# Minibinder variants against a C_GCAxxG_C_C family protein

The target is a C_GCAxxG_C_C family protein from Bacillota.

Target sequence: MGLLQEEIGYPFNQLPTEMFWTARGGGAGWSSICGTLPPAMAAIGLVVDTDTAMQLVDELFGWFMVHPFPEYQPHGEGYAKVAGDSSLCHVQVTKWLAETGYRQDGPERSDRCGGASADVAKFTIEMLNAYADNAFEAAHAPAAVVGECMACHGGEGFADTRGKETCTECHGNLPDPHPDGY

Starting binder: GVTNESFYYFVYEMHRRNPDAMGAAILYLILVQAKFRKGLGSDEDVKEVFRRVMEENGIPDEKLLEEIAN

Co-folded model of the target and the binder:
Amino acid sequence: MGLLQEEIGYPFNQLPTEMFWTARGGGAGWSSICGTLPPAMAAIGLVVDTDTAMQLVDELFGWFMVHPFPEYQPHGEGYAKVAGDSSLCHVQVTKWLAETGYRQDGPERSDRCGGASADVAKFTIEMLNAYADNAFEAAHAPAAVVGECMACHGGEGFADTRGKETCTECHGNLPDPHPDGY
Amino acid sequence: GVTNESFYYFVYEMHRRNPDAMGAAILYLILVQAKFRKGLGSDEDVKEVFRRVMEENGIPDEKLLEEIAN
Repeated sequence: MGLLQEEIGYPFNQLPTEMFWTARGGGAGWSSICGTLPPAMAAIGLVVDTDTAMQLVDELFGWFMVHPFPEYQPHGEGYAKVAGDSSLCHVQVTKWLAETGYRQDGPERSDRCGGASADVAKFTIEMLNAYADNAFEAAHAPAAVVGECMACHGGEGFADTRGKETCTECHGNLPDPHPDGY
Repeated sequence: GVTNESFYYFVYEMHRRNPDAMGAAILYLILVQAKFRKGLGSDEDVKEVFRRVMEENGIPDEKLLEEIAN
């Protein structure tokens, strides 16, 4: 990777590739942010300005929340495709394993994550090229429930949280009393 | 020629063979294919980028490179 950076230049000369070695396992096995997303965000950030990058990252994550992984299955495996409603490796993989019955340390989970890597790369490429062609139309956003919760908990309300992850994926035991519907 | 399917197979295989290479494979595939990049003018230039990624991660595969280039 260092040789590529020397020979080809921008944008390949902006990042040491070794920085992404720890993206595996949602951050070196912490099962945090899916390891496919940091490199995709880095690519976006390298080629558009900050305001545009924020817009495109929202599209990427919004799509990621609802995309049934893995679409790309090059050997015809017939794996179930499961939407995780989270950017977290832990949630995505656990839901997929629960649906399929496979083990986290088996070859099937590796196939799922390889397919997901291709799915994310494909979406990011298509989105960037659509933007370059003035054909980008935002089609994905955080779940509607995020806006509902943030009306009280966000900046003008209690201002006690932030974030764009689907709140109800993790929050199901709300204090009593709480407003209706939550 | 180089097709979208060949690129997706490349990312899939890099992840399977060496998960440490996953991030680099995704990054460089996106940068190679995005219209915003400069300096890659031919299929041979693209092939050389992927050859170097494979070599730097210890998994050279000339057969996969030919699939990507075609």

All structures and binding outcomes here are computed predictions, not measurements.

1. G41L edits the starting binder, the first template (the best design so far). The binder's Gly41 sits in a loop and makes no lasting contact with the target. Per the prediction, G41L appears to boost binding, and it joins the template. Leu41 makes no lasting contact either. Elsewhere, the hydrogen bond to target His75 passes from binder Tyr9 to Glu13. Leucine may restrict a flexible loop, but the contacts do not explain the gain.

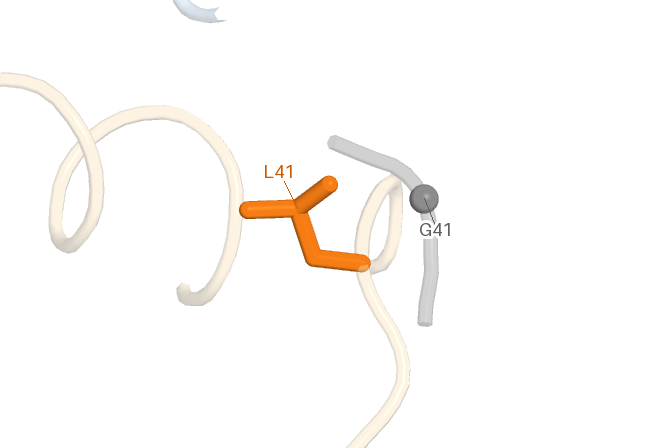
G41L, with the old side chain gray and the new one orange; target residues, blue in close-ups, are too distant to appear here. Only one of the repeated predictions is pictured each time, with dashes for its possible hydrogen bonds; a bond that most other predictions lack is treated as absent in the text.

2. Y28F removes a hydroxyl from binder helix 2, where Tyr28 lies against target Phe12 and Thr17 and hydrogen-bonds to the backbone of Leu15. As modelled, Y28F likely disfavors complex formation, so Tyr28 stays. Phe28 keeps target Phe12 but otherwise meets Leu4 and Ile8. The hydroxyl probably anchors the ring to the target backbone, and the new nonpolar contacts seem not to compensate.

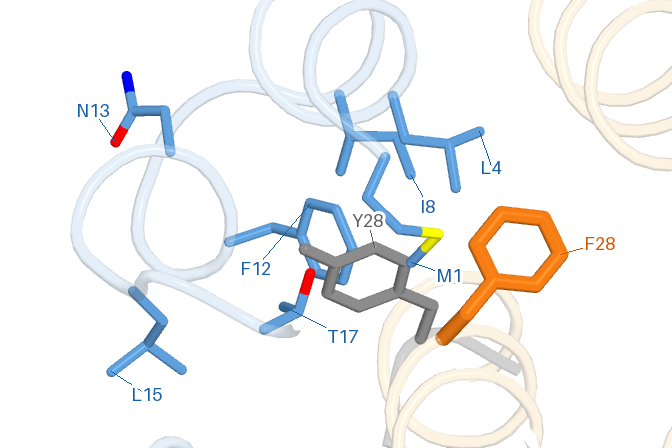
Y28F with target Leu4, Ile8, Phe12, Leu15 and Thr17.

3. E56Y changes Glu56 in binder helix 3, which only grazes target Thr17 and Trp21. For E56Y, the model expects binding to hold, and the template is unchanged. Tyr56 rests on target Thr17, a contact that may be too small to matter.

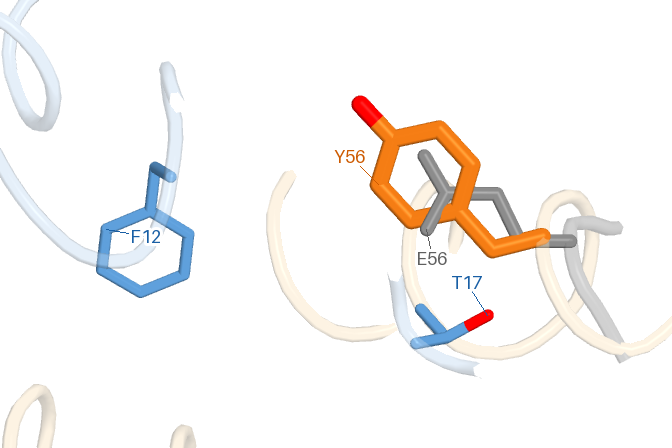
E56Y with target Phe12 and Thr17.

4. R52K shortens Arg52, a residue of binder helix 3 with no stable partner on the target. Carrying R52K, the binder forms a predicted interaction that matches the template's, and the edit is not kept. Lys52 also finds no partner, so exchanging one positive side chain for another probably changes little.

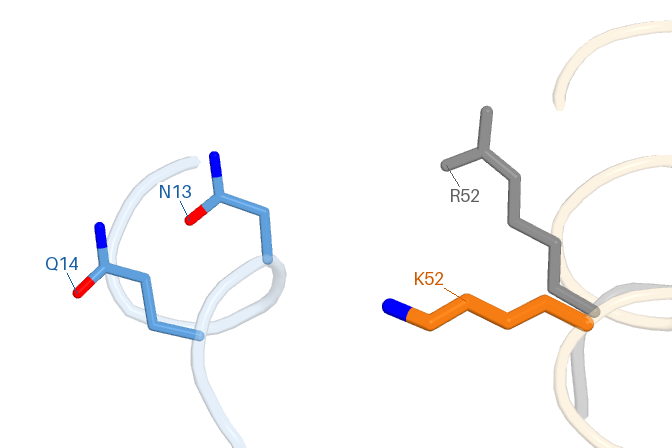
R52K with target Asn13 and Gln14.

5. N57Y replaces Asn57 in binder helix 3, which hydrogen-bonds to target Trp21. Against the template, N57Y is predicted to leave binding unchanged, so Asn57 stays. Tyr57 lies against the same tryptophan without the hydrogen bond, plausibly an even trade of a polar contact for an aromatic one.

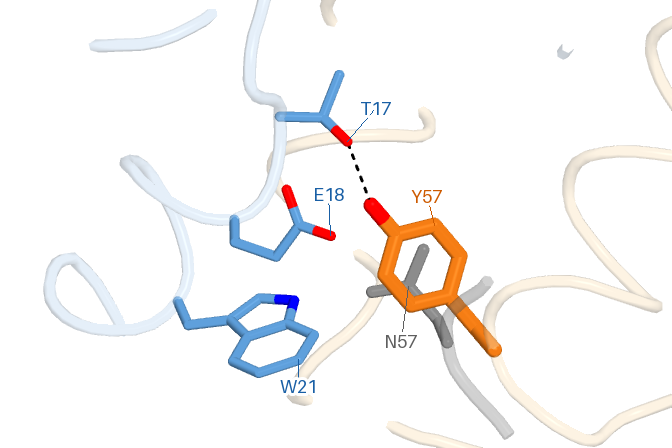
N57Y with target Thr17, Glu18 and Trp21.

6. Y9R falls in binder helix 1, where Tyr9 touches target Tyr72, Pro74 and His75 and has a backbone hydrogen bond with Tyr72. After Y9R, the binder is expected to hold the target more tightly than the template does, and the edit is carried forward. Arg9 keeps only the packing against target Tyr72 and Pro74. Elsewhere, binder Tyr8 gains target Ala118, binder Val11 moves from Ala118 to Ala121, and binder Met22 gains target Ser117. The benefit may come from the binder settling differently against this target helix.

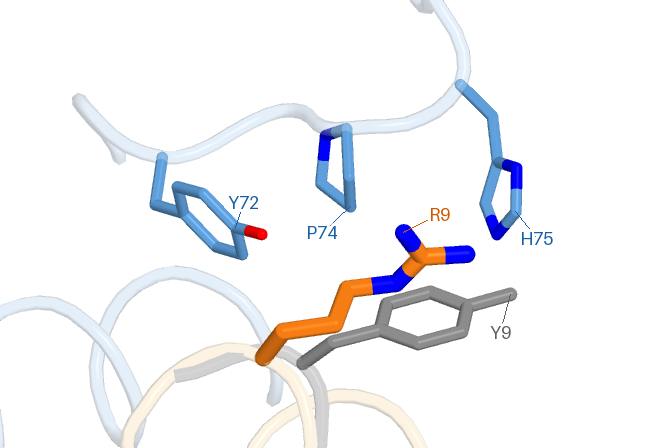
Y9R with target Tyr72, Pro74 and His75.

7. E56H returns to binder Glu56, which in this template touches target Met1 and hydrogen-bonds to its backbone. Per the prediction, E56H appears to be neutral, and it is set aside. His56 hydrogen-bonds to target Glu18 instead. With glutamate, tyrosine and histidine faring alike, the shifting contacts here probably contribute little.

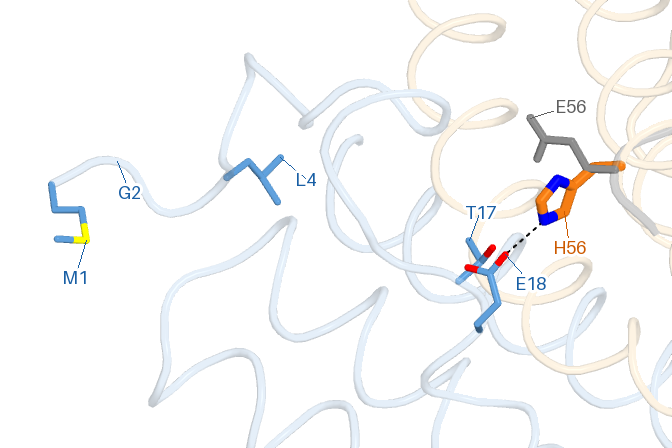
E56H with target Met1, Thr17 and Glu18.

8. I30V trims Ile30 in binder helix 2, which sits against target Ala40, Ala43 and Thr124. In the model, I30V likely leaves complex formation unaffected, and the template keeps Ile30. Val30 loses target Ala40 but retains Ala43 and Thr124, suggesting that a smaller branched side chain covers enough of this patch.

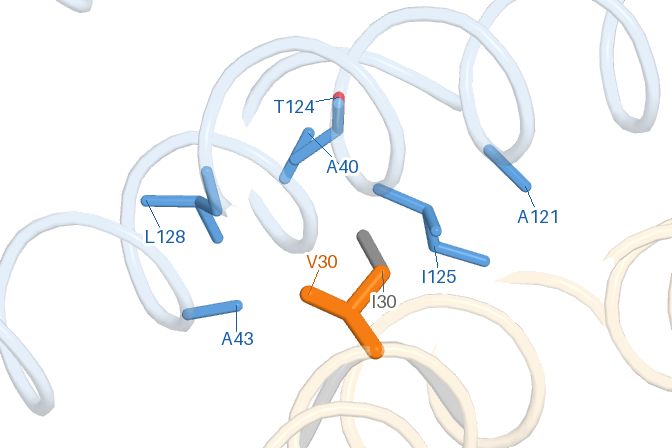
I30V with target Ala40, Ala43, Ala121 and Thr124.

9. V32A shrinks Val32 in binder helix 2, which leans on target Phe12. For V32A, the model expects binding to rise, and this variant becomes the template. Ala32 only brushes Phe12, but binder Lys35 now reaches that ring. Binder Tyr28 adds packing against target Leu15, and binder Gln33 hydrogen-bonds to target Asn129. Removing bulk may let these neighbors sit closer, and alanine also suits a helix better than valine does.

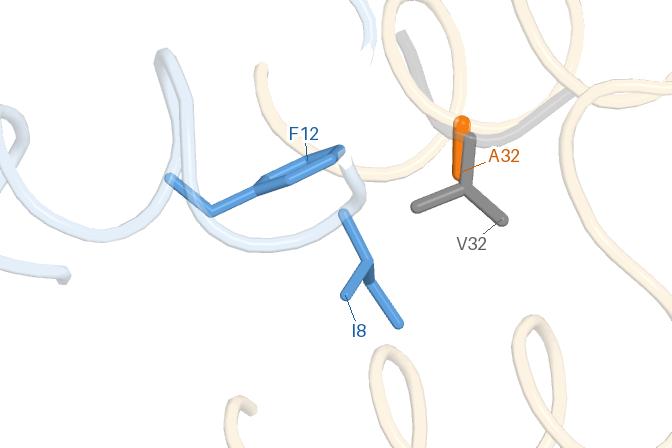
V32A with target Ile8 and Phe12.

10. H15A removes the ring of His15 in binder helix 1, which covers target Ser110, Cys113 and Gly114. Carrying H15A, the binder forms a weaker predicted interaction than the template does, so His15 stays. Ala15 scarcely reaches target Cys113, Gly114 and Ser117. These small residues probably leave a hollow that the ring fills and a methyl group cannot.

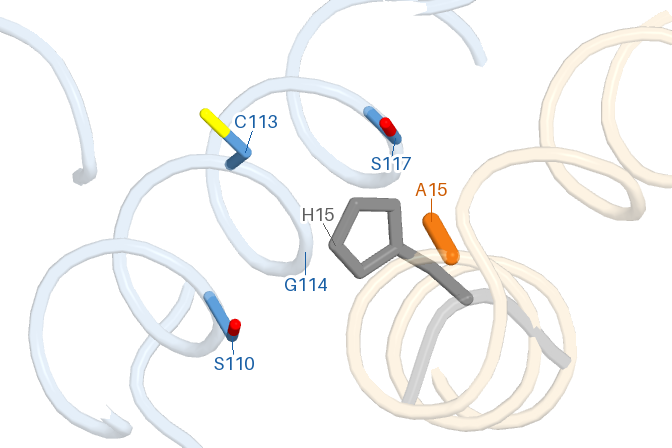
H15A with target Ser110, Cys113, Gly114 and Ser117.

11. L29A shortens Leu29 in binder helix 2, which has no persistent target contact in the template. Against the template, L29A is predicted to make a better binder, and it is kept. Ala29 only skims target Ile125, while binder Val11 gains target Ala118 and binder Ile30 gains target Ala121. Binder Met22 loses target Thr36. The effect looks indirect, perhaps a closer fit once the leucine is gone.

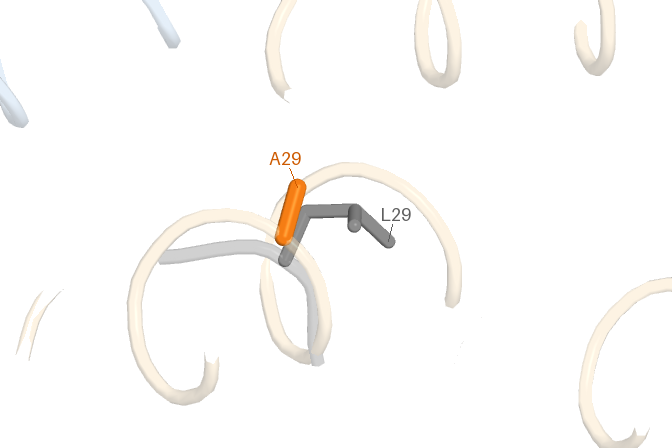
L29A, with no target residue near enough to be drawn.

12. Y8V replaces Tyr8 in binder helix 1, which contacts target Tyr72, Ala118 and Lys122. After Y8V, the binder is expected to hold on about as tightly as the template does, and Tyr8 stays. Val8 reaches the same residues, so the ring seems dispensable, even though binder Glu5 and Arg9 stop packing against target Tyr72.

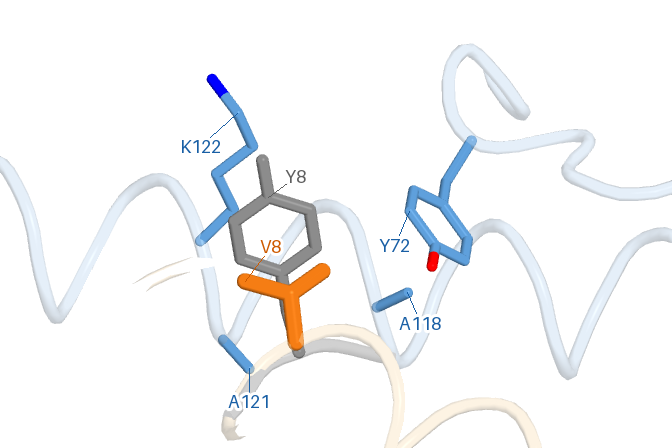
Y8V with target Tyr72, Ala118, Ala121 and Lys122.

13. D20Y changes Asp20 in binder helix 2, which forms a salt bridge with target Arg24. Per the computation, D20Y appears to be neutral, and it is not carried forward. Tyr20 lies against target Trp21 and Arg24, and this packing may offset the lost charge pair.

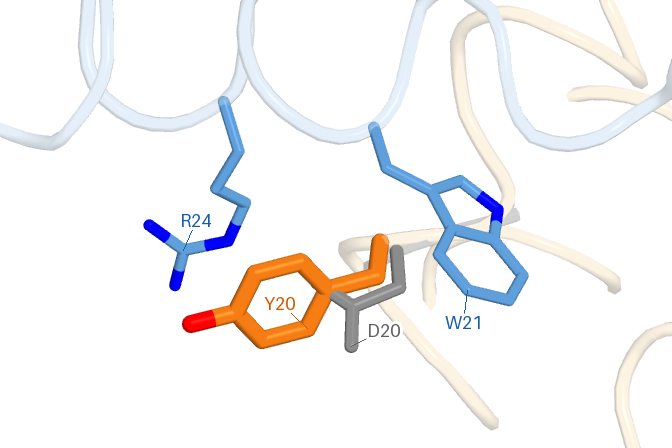
D20Y with target Trp21 and Arg24.

14. M22F puts a ring in place of Met22 in binder helix 2, which touches target Gly35 and Ser117. As modelled, M22F likely leaves complex formation unaffected, so Met22 stays. Phe22 keeps target Gly35 and exchanges Ser117 for Ala23 and Arg24. The site appears to have room for either hydrophobic shape.

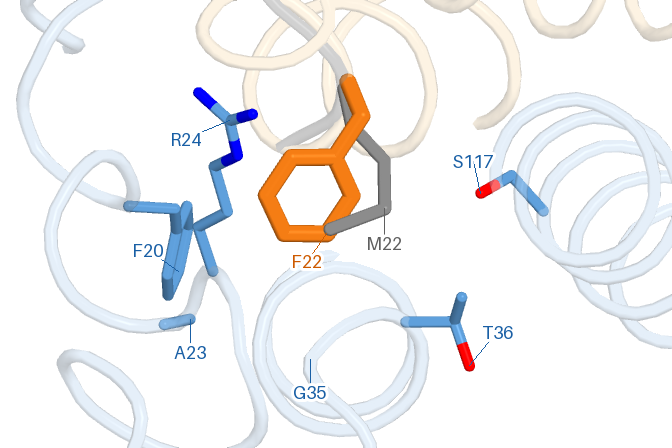
M22F with target Ala23, Arg24, Gly35 and Ser117.

15. Y12F removes the hydroxyl of Tyr12 in binder helix 1, which hydrogen-bonds to target Glu77 and nestles among Tyr72, Pro74, His75, Gly114 and Gly115. For Y12F, the model expects binding to hold, and the template is unchanged. Phe12 loses the hydrogen bond but keeps all the packing, so the ring probably does most of the work.

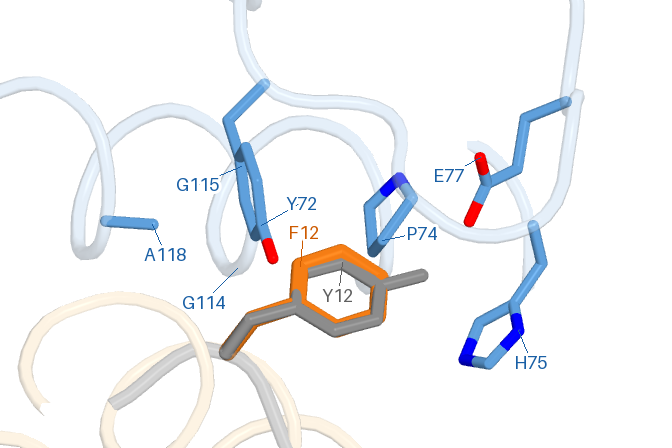
Y12F with target Tyr72, Pro74, His75, Glu77, Gly114 and Gly115.

The best design overall carries Y9R/L29A/V32A/G41L and is predicted to bind far better than the starting binder, with a confidently modelled interface.

Final binder: GVTNESFYRFVYEMHRRNPDAMGAAILYAILAQAKFRKGLLSDEDVKEVFRRVMEENGIPDEKLLEEIAN

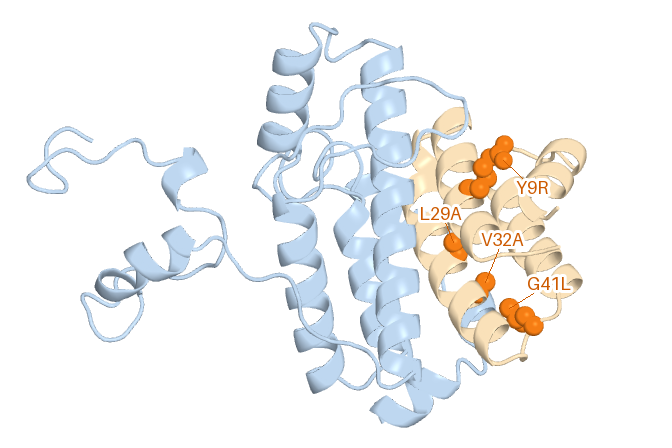
The final complex, with the target pale blue, the binder pale orange and the side chains of Y9R/L29A/V32A/G41L as orange spheres.

Against this target, the predictions favor an interface carried by binder helices 1 and 2. In helix 1, they favor histidine over alanine at position 15, against target Ser110, Cys113 and Gly114, and arginine over tyrosine at position 9. Either tyrosine or phenylalanine serves at position 12, beside the target loop bearing Tyr72, Pro74 and His75.

In helix 2, they favor tyrosine at position 28, with its hydroxyl available to the target backbone, and small side chains at 29 and 32. Position 30 accepts isoleucine or valine. Binder Ile26, Leu27 and Leu31 cover the nonpolar target surface from Pro39 to Leu46, although no variant tests them. In the binder loop, leucine is favored over glycine at 41, for reasons the contacts leave open.

Binder positions 8, 20, 22, 52, 56 and 57 tolerate the edits tried without a predicted gain. The things to avoid, by these predictions, are losing the His15 ring, losing the Tyr28 hydroxyl, and restoring the bulkier side chains at 29 and 32.